The binder covered a long stretch of the surface of a rhodanese domain-containing protein from Hypocreales: an exposed helix, the short strands beside it, and flanking loops rich in charged side chains. All structures and changes in binding described here came from computation, and none was seen in an experiment.

The target sequence: MSSSSEIASGTPAQPQPQQQPQQQQQQQQEAPPWWAAFPEPKAACPRLEAADVMQLLESHASLGAHSDRSFLLVDVRRADWEGGTVASSINLPAQTLYQTRPVVYQLCRQAGVKTIIFYCGSSSGRGPRCAGWMQDYLNEMGEASVTAAILKGGIKGWQKAYGGRMMDAYDPKFWSSSEGP

The starting design, a 75-residue minibinder: MSEEDEEPKFDDEEFEKYYKSLEKFEKKVRRFFKSSSSESKSYLLIIALRLFQIFYRFGGNFDKELEEFLKEFEK

In silico complex, binder last:
């Protein structure tokens, strides 16, 4: 006698139908990245090792805090002291840098700054982009005495190499508790 | 993951205010540098830019505070 055994022929879950594509496409059309409104940088900028920048800072410190310096460190992160910044850095958010290049250049030239060193979190995006934009402007102006450069590795590389050394507003809790999702 | 996409862009009004403030700042520093014999211009620039960032982010009368700061170096 055959016993009826159940054959589960059910494709159990059915592929979800496509959800409201027109409404999702309207809601999911992302704005272009903020930098797409500006030209791609053309100039290649030297990438300075953290040790080279540390030497600049140490050499300047041996001359005294009020001595003139030929370099300016620019942290282009929008939150300029999240976890801290390299000592004596200024914060100029990357989102403003392309349009403000003429003003930044005039300030640096008048103060005798020869090298403007840009960085961000890892110097893989915002830092190099800002350095390239600045160098493009310097080239357009025929400026030979001021150059743009990149701090290789950004603030993350700095903290890894030196911890809180030569950092302003260093927050060790930020670095010890930073874990991604 | 690219850091270029981590933060939103400034809206137009926010940027306009930022740019106008920075432009006023540059003009004040430029006039100060022309009329001053200060030997530490790069140091003064760094300090003044940090003051600008603080006052821009947290409010206050930046133009007045900058002028008073720059007077400390006028000799």
């Amino acid at each position: 006698m055959s016993s009826s055994s159940e054959i589960a022929s059910g494709t159990p879950a059915q592929p979800q139908p496509q959800q409201q594509p027109q409404q999702q496409q309207q809601q999911q059309q992302e704005a272009p990245p903020w930098w797409a409104a500006f030209p791609e940088p053309k100039a290649a900028c030297p990438r300075l090792e953290a040790a080279d920048v540390m030497q600049l800072l140490e050499s300047h410190a041996s001359l005294g805090a009020h001595s003139d310096r030929s370099f300016l460190l620019v942290d282009v992160r929008r939150a300029d002291w999240e976890g801290g910044t390299v000592a004596s850095s200024i914060n100029l958010p990357a989102q403003t840098l392309y349009q403000t290049r003429p003003v930044v250049y005039q300030l640096c030239r008048q103060a005798g700054v020869k090298t403007i060193i840009f960085y961000c979190g890892s110097s893989s995006g915002r830092g190099p982009r800002c350095a390239g934009w600045m160098q493009d402007y310097l080239n357009e102006m025929g400026e030979a005495s001021v150059t743009a450069a990149i701090l290789k590795g950004g603030i993350k590389g700095w903290q890894k190499a030196y911890g809180g050394r030569m950092m302003d507003a260093y927050d060790p809790k930020f670095w010890s508790s930073s874990e991604g999702p | 993951m690219s850091e270029e996409d981590e933060e939103p862009k400034f809206d137009d009004e926010e940027f306009e205010k930022y740019y106008k403030s920075l432009e006023k700042f540059e003009k004040k520093v430029r006039r100060f540098f022309k009329s001053s014999s200060s030997e530490s211009k790069s140091y003064l620039l760094i300090i003044a830019l940090r003051l600008f960032q603080i006052f821009y982010r947290f409010g206050g009368n930046f133009d007045k505070e900058l002028e008073e700061f720059l007077k400390e170096f006028e000799k």

The binder's acidic N-terminal loop lay near the target's Arg78 and Arg126. Its first helix ran along the target helix from Thr96 to Ala111, and its second crossed the loop around Asp68 and the strand around Ile90.

The first step, L45A+R57K, produced a large predicted loss, with no reliable placement of the binder. Its Leu45 had packed against the target's Leu107 and Ala111, and its Arg57 against Trp81. Alanine would leave a hydrophobic gap, and lysine lacks arginine's flat guanidinium group, so either could have contributed.

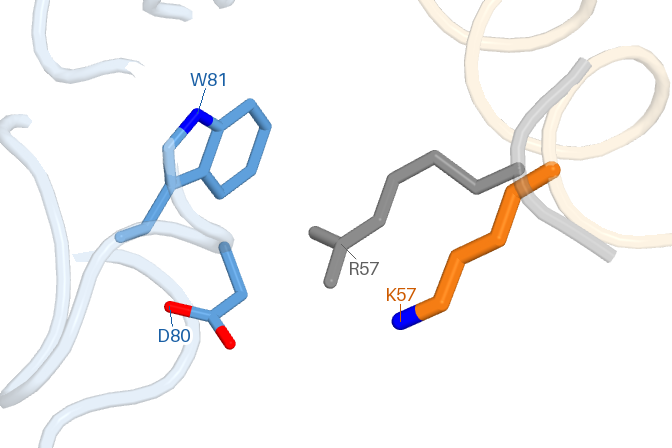
R57K beside the target's Asp80 and Trp81, with the old side chain gray, the new one orange and target residues blue. These views use one predicted model apiece and draw its polar contacts as dashes; the text follows the consensus of the predictions, so the two can differ.

With D5F+Y18N+Y43G, computed binding fell steeply and the complex became uncertain. The binder's Asp5 had only grazed the target's Pro33 and Trp35, whereas Tyr18 had rested on Thr96 and Tyr43 on Ala65 and His66. Removing both rings probably cost packing, and glycine may also have loosened the second helix.

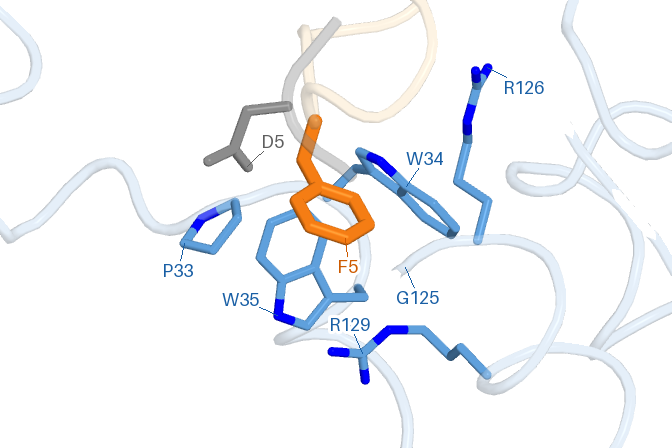
D5F near the target's Pro33, Trp34, Trp35 and Arg126.

E7R+L45Y made the modelled interaction much weaker, leaving no trustworthy arrangement. The binder's Glu7 had hydrogen-bonded to the target's Gln95 and formed a salt bridge with Arg126, so the substitution put a positive charge in a basic neighborhood. Tyrosine may also have fitted poorly where the binder's Leu45 had met the target's Leu107 and Ala111.

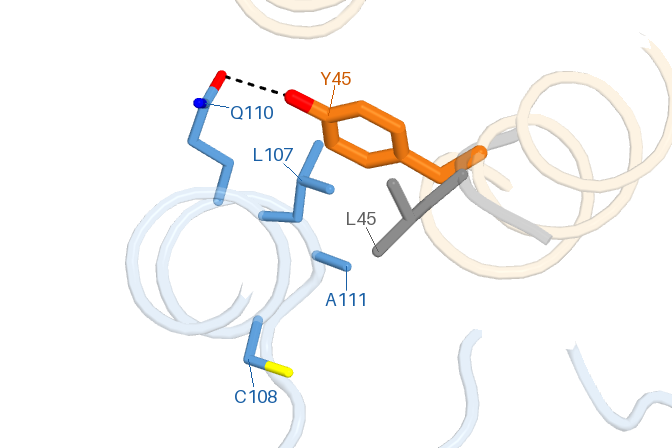
L45Y with the target's Leu107, Cys108, Gln110 and Ala111.

The predicted effect of E3I+E4A+V29D was strongly negative, and the binder's position was left in doubt. Both glutamates had engaged the target's Arg126, Glu3 through a salt bridge. The binder's Val29 had touched the target's Leu107, and burying a carboxylate against leucine would be costly, though the substitutions could not be judged separately.

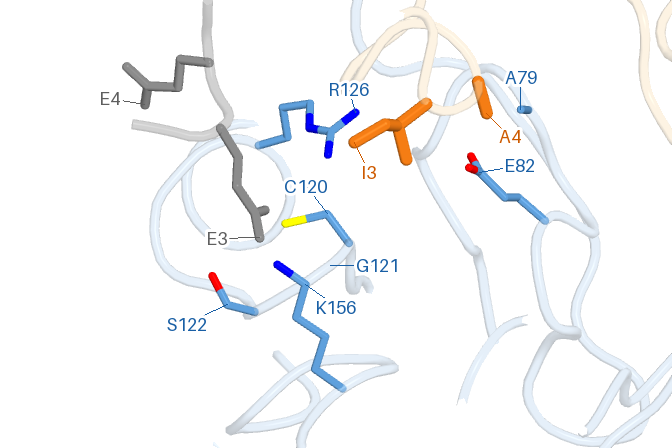
E3I and E4A, with the variant laid onto the earlier design's pose, near the target's Glu82, Arg126 and Lys156.

E3P+F15H+L22I brought a large predicted loss and no dependable model of the complex. Besides removing the acidic partner of the target's Arg126, it altered the first helix, where Phe15 had covered the target's Thr96, Gln99 and Thr100, and Leu22 had met Thr100 and Val103. A more polar ring and a β-branched side chain may have matched that surface less well.

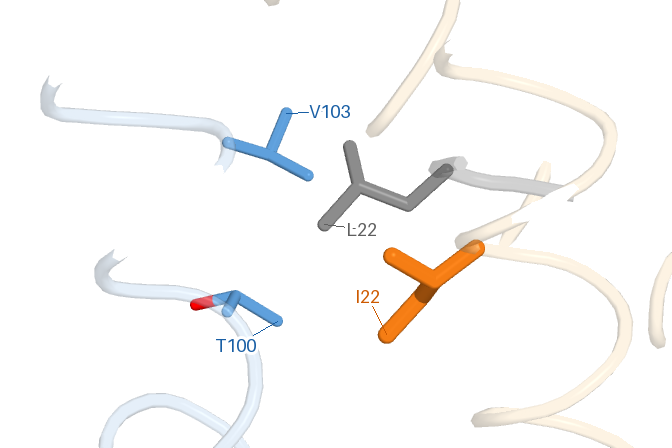
L22I opposite the target's Thr100 and Val103.

E7I+Y43E+R50K left computed binding essentially unchanged and was not kept. The binder's Ile7 packed against the target's Arg78 and Arg126 without the glutamate's polar bonds. Its Glu43 stayed against the target's His66 and added a hydrogen bond to His60 and a salt bridge to Arg69, perhaps compensating. Lys50 reproduced the arginine's contacts with the target: packing on Ser88, a hydrogen bond to the Ser89 backbone and a salt bridge to Asp168.

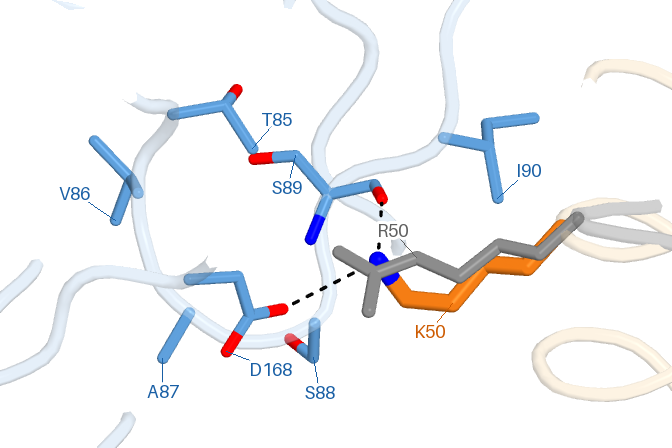
R50K among the target's Ser88, Ser89 and Asp168.

After Y19L+F25G+L45Q the modelled interaction was far weaker, with no convincing binding geometry. The binder's Tyr19 had lain on the target's Thr100 and Val103, while Phe25 and Leu45 had converged on Leu107 from different helices. Deleting one of those side chains and making the other polar plausibly dismantled that hydrophobic cluster.

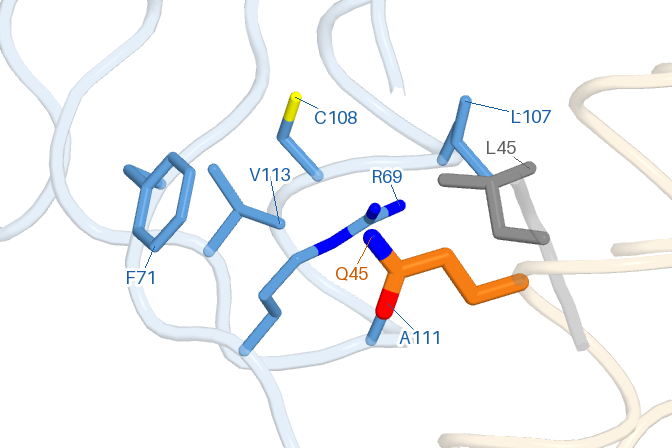
L45Q near the target's Leu107, Ala111 and Val113.

R30S+Y56M gave a predicted gain and became the best design so far. The binder's Arg30 had simply leaned on the target's Gln110, whereas serine hydrogen-bonded to it, and the binder's Gln53 picked up packing against the target's Trp81. A short hydroxyl side chain may have suited the glutamine better than a long, flexible one. Neither tyrosine nor methionine at binder position 56 touched the target consistently, but an indirect contribution remained possible.

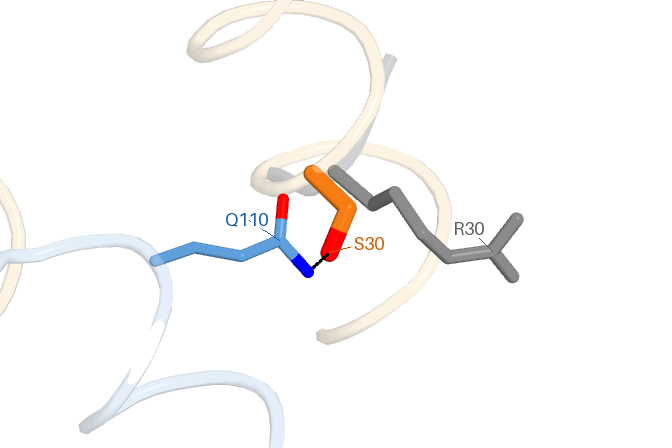
R30S next to the target's Gln110.

On that background, F10L+Y18R+Q53I sent computed binding sharply down, and no credible complex emerged. The binder's Phe10 had packed against the target's Arg78, Gln95 and Thr96, and Tyr18 against Thr96. Its Gln53 had touched the target's Trp81 and hydrogen-bonded to the Asn91 backbone. Isoleucine could not make that bond, and arginine replaced a ring with a charge, but the cause was not isolated.

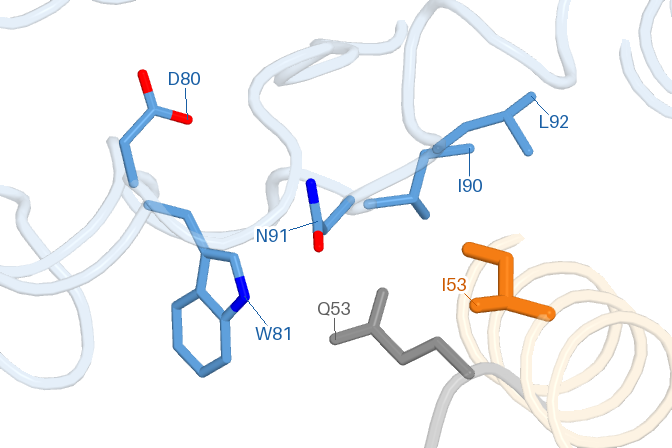
Q53I near the target's Trp81, Ile90 and Asn91.

For S42R+L49F the predicted effect was negative. The binder's Ser42 had hydrogen-bonded to the target's Asp68 and the Arg69 backbone. Arginine merely packed against Asp68 and nearby residues, and the binder's neighboring Lys41 lost its backbone bond to Asp68 too. Phe49 extended the leucine's contact with the target's Ile90 to Leu92 and Leu107, but the extra packing apparently did not make up for the broken polar network.

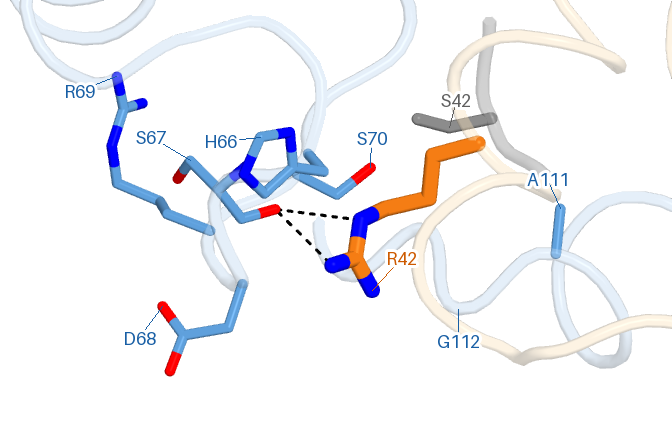
S42R beside the target's Asp68, Arg69, Ser70 and Ala111.

L49Y+R50K made no appreciable difference to the modelled interaction and was set aside. The binder's Tyr49 kept the contact with the target's Ile90, reached Asn91 and Leu92, and hydrogen-bonded to the Asn91 backbone, while Lys50 again stood in for arginine. There seemed to be room for a ring at 49, which pointed further toward S42R as the problem in the previous step.

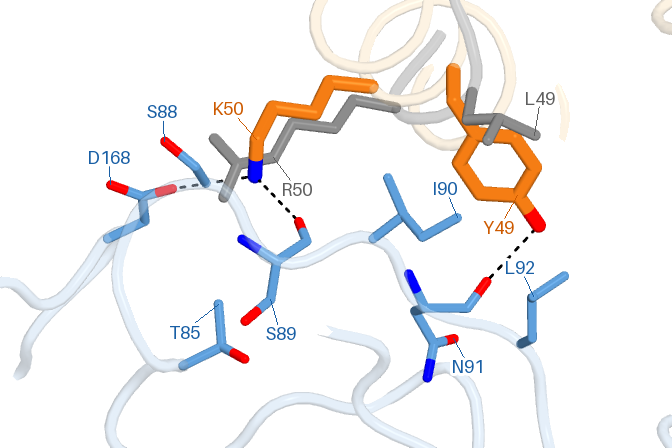
L49Y and R50K along the target's Ser88 to Leu92, with Asp168.

Y18L+S40P resulted in a large predicted loss. The binder's Tyr18 had packed on the target's Thr96, and Ser40 had hydrogen-bonded to the His66 backbone. Neither replacement kept a stable contact, and the binder's Arg50 also came away from the target's Ser88. Leucine may have been too short, and proline, lacking a hydroxyl, may have disturbed the entry to the second helix.

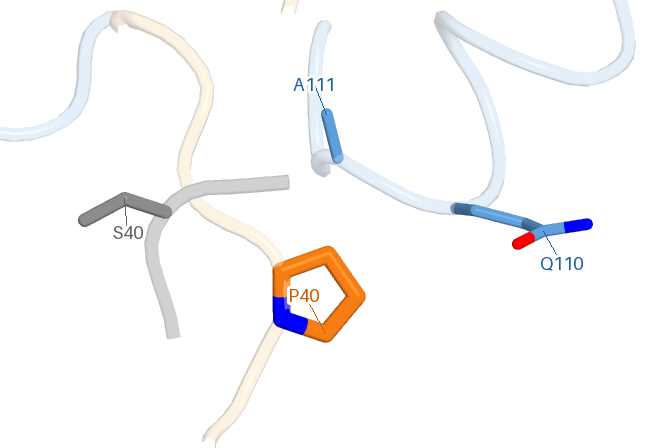
S40P, with the old binder laid onto the new pose, near the target's Gln110 and Ala111.

With E14L+L22I+F33S, computed binding dropped a long way and the binder could not be placed with any assurance. Its Glu14 had only brushed the target's Arg78 in the best design so far, but Leu22 had sat on Thr100 and Val103, and Phe33 on Gln110 and Ala111. Serine could hardly have replaced that ring's packing. L22I had now appeared in two unfavorable combinations, though never alone.

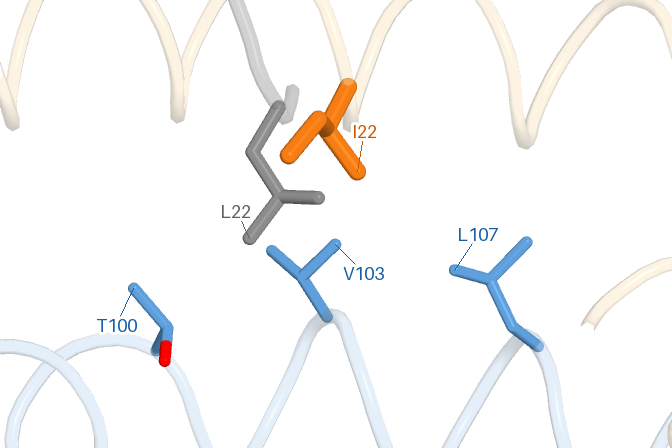
L22I, with the variant laid onto the earlier design's pose, facing the target's Thr100, Val103 and Leu107.

F10L+S42T+Q53D made the modelled interaction stronger, and all three substitutions were carried forward. The binder's Thr42 preserved serine's hydrogen bonds and added packing against the target's Arg69 and Ala111, presumably through its methyl group. By contrast, Leu10 touched only the target's Gln95, and Asp53 scarcely reached Asn91. The binder's Ile46 shifted from the target's Arg69 to Ile90, and its Tyr19 gained contact with Val103. Threonine offered the most obvious explanation, although no variant tested it alone.

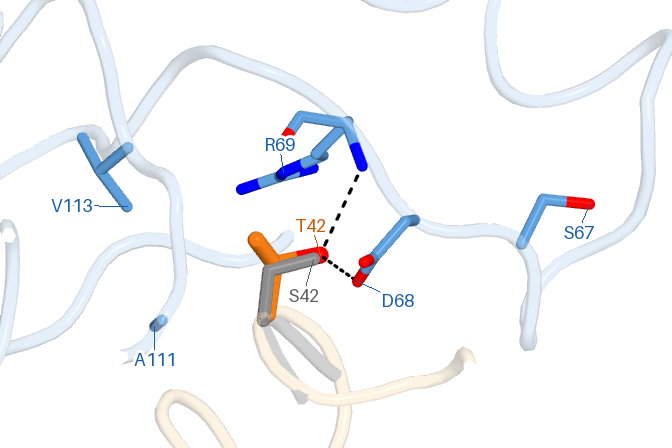
S42T with the target's Asp68, Arg69 and Ala111.

The predicted effect of E6R+P8D+L10M was positive, making it the best design so far. The binder's Glu6 and Pro8 had had no lasting contacts in the preceding design. Arg6 now formed a salt bridge with the target's Glu30, hydrogen-bonded to the Ala31 backbone, packed on Pro33 and Trp35, and paired backbone to backbone with Trp34. Asp8 made a salt bridge with the target's Arg78 and hydrogen bonds to Arg78 and Gln95, while Met10 exchanged Gln95 for Arg78 and Thr96. The recent Tyr19 and Ile46 contact gains disappeared, but complementary charges seemed to have anchored the binder's loop.

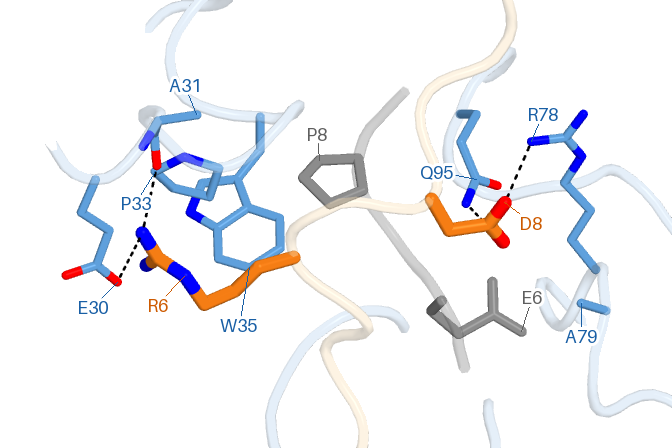
E6R and P8D, with the old binder laid onto the new pose, near the target's Glu30, Trp35, Arg78 and Gln95.

M10S+T42L+I46K drove computed binding far down and left the complex poorly defined. Serine gave up most of the side chain that had met the target's Arg78 and Thr96. Leucine at binder position 42, like arginine earlier, lacked the small hydroxyl that served the target's Asp68 loop. Lysine put a charge where the binder's Ile46 had packed on the target's Leu72 and Ser88. Any of these could have mattered.

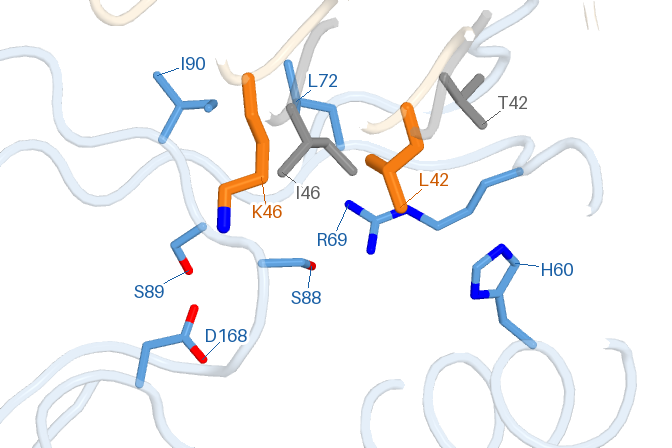
T42L and I46K near the target's Arg69, Leu72, Ser88 and Ile90.

L22E+K34T+Y43F led to a large predicted loss, without a reliable docked structure. The binder's Lys34 had made only glancing contact with the target's Gln110, and phenylalanine retained the ring that had packed on His66. The likeliest cause was therefore the carboxylate at binder position 22, facing the target's Thr100 and Val103.

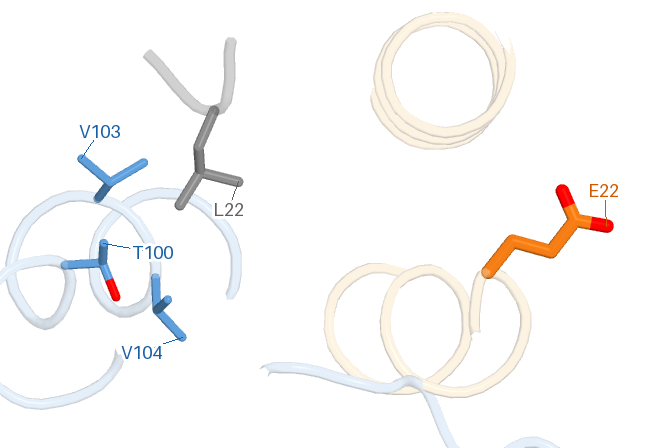
L22E, with the variant laid onto the earlier design's pose, opposite the target's Thr100, Val103 and Val104.

The best design overall carried E6R+P8D+F10M+R30S+S42T+Q53D+Y56M. It showed a large predicted gain over the start, and its interface was modelled with confidence.

Its sequence: MSEEDREDKMDDEEFEKYYKSLEKFEKKVSRFFKSSSSESKTYLLIIALRLFDIFMRFGGNFDKELEEFLKEFEK

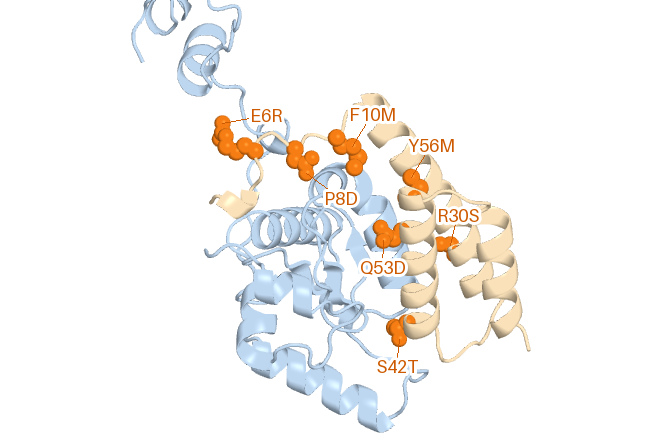
The final complex, with the target pale blue, the binder pale orange and side chains that differ from the start as orange spheres.

Taken together, the predictions favored a hydrophobic center with well-matched polar contacts around it. Aromatic or aliphatic side chains at binder positions 15, 18, 19, 22, 25, 29, 33 and 45 covered the target helix from Thr96 to Ala111, while Ile46 and Leu49 met the target's Leu72 and Ile90. Combinations that shrank these side chains or introduced charge fared poorly, although individual costs were not resolved and position 49 accepted tyrosine.

At the edges, the models favored a small hydroxyl side chain at binder position 42 for the target's Asp68 loop, serine at 40 for the His66 backbone and at 30 for Gln110, and arginine or lysine at 50 for Asp168. In the binder's N-terminal loop, they favored arginine at 6 toward the target's Glu30 and Trp35, and acidic residues at 8 and 3 toward Arg78 and Arg126. The changes they argued against were bulk at 42, charge against the target's Val103 or Leu107, and extra packing bought at the expense of the hydrogen bonds around Asp68.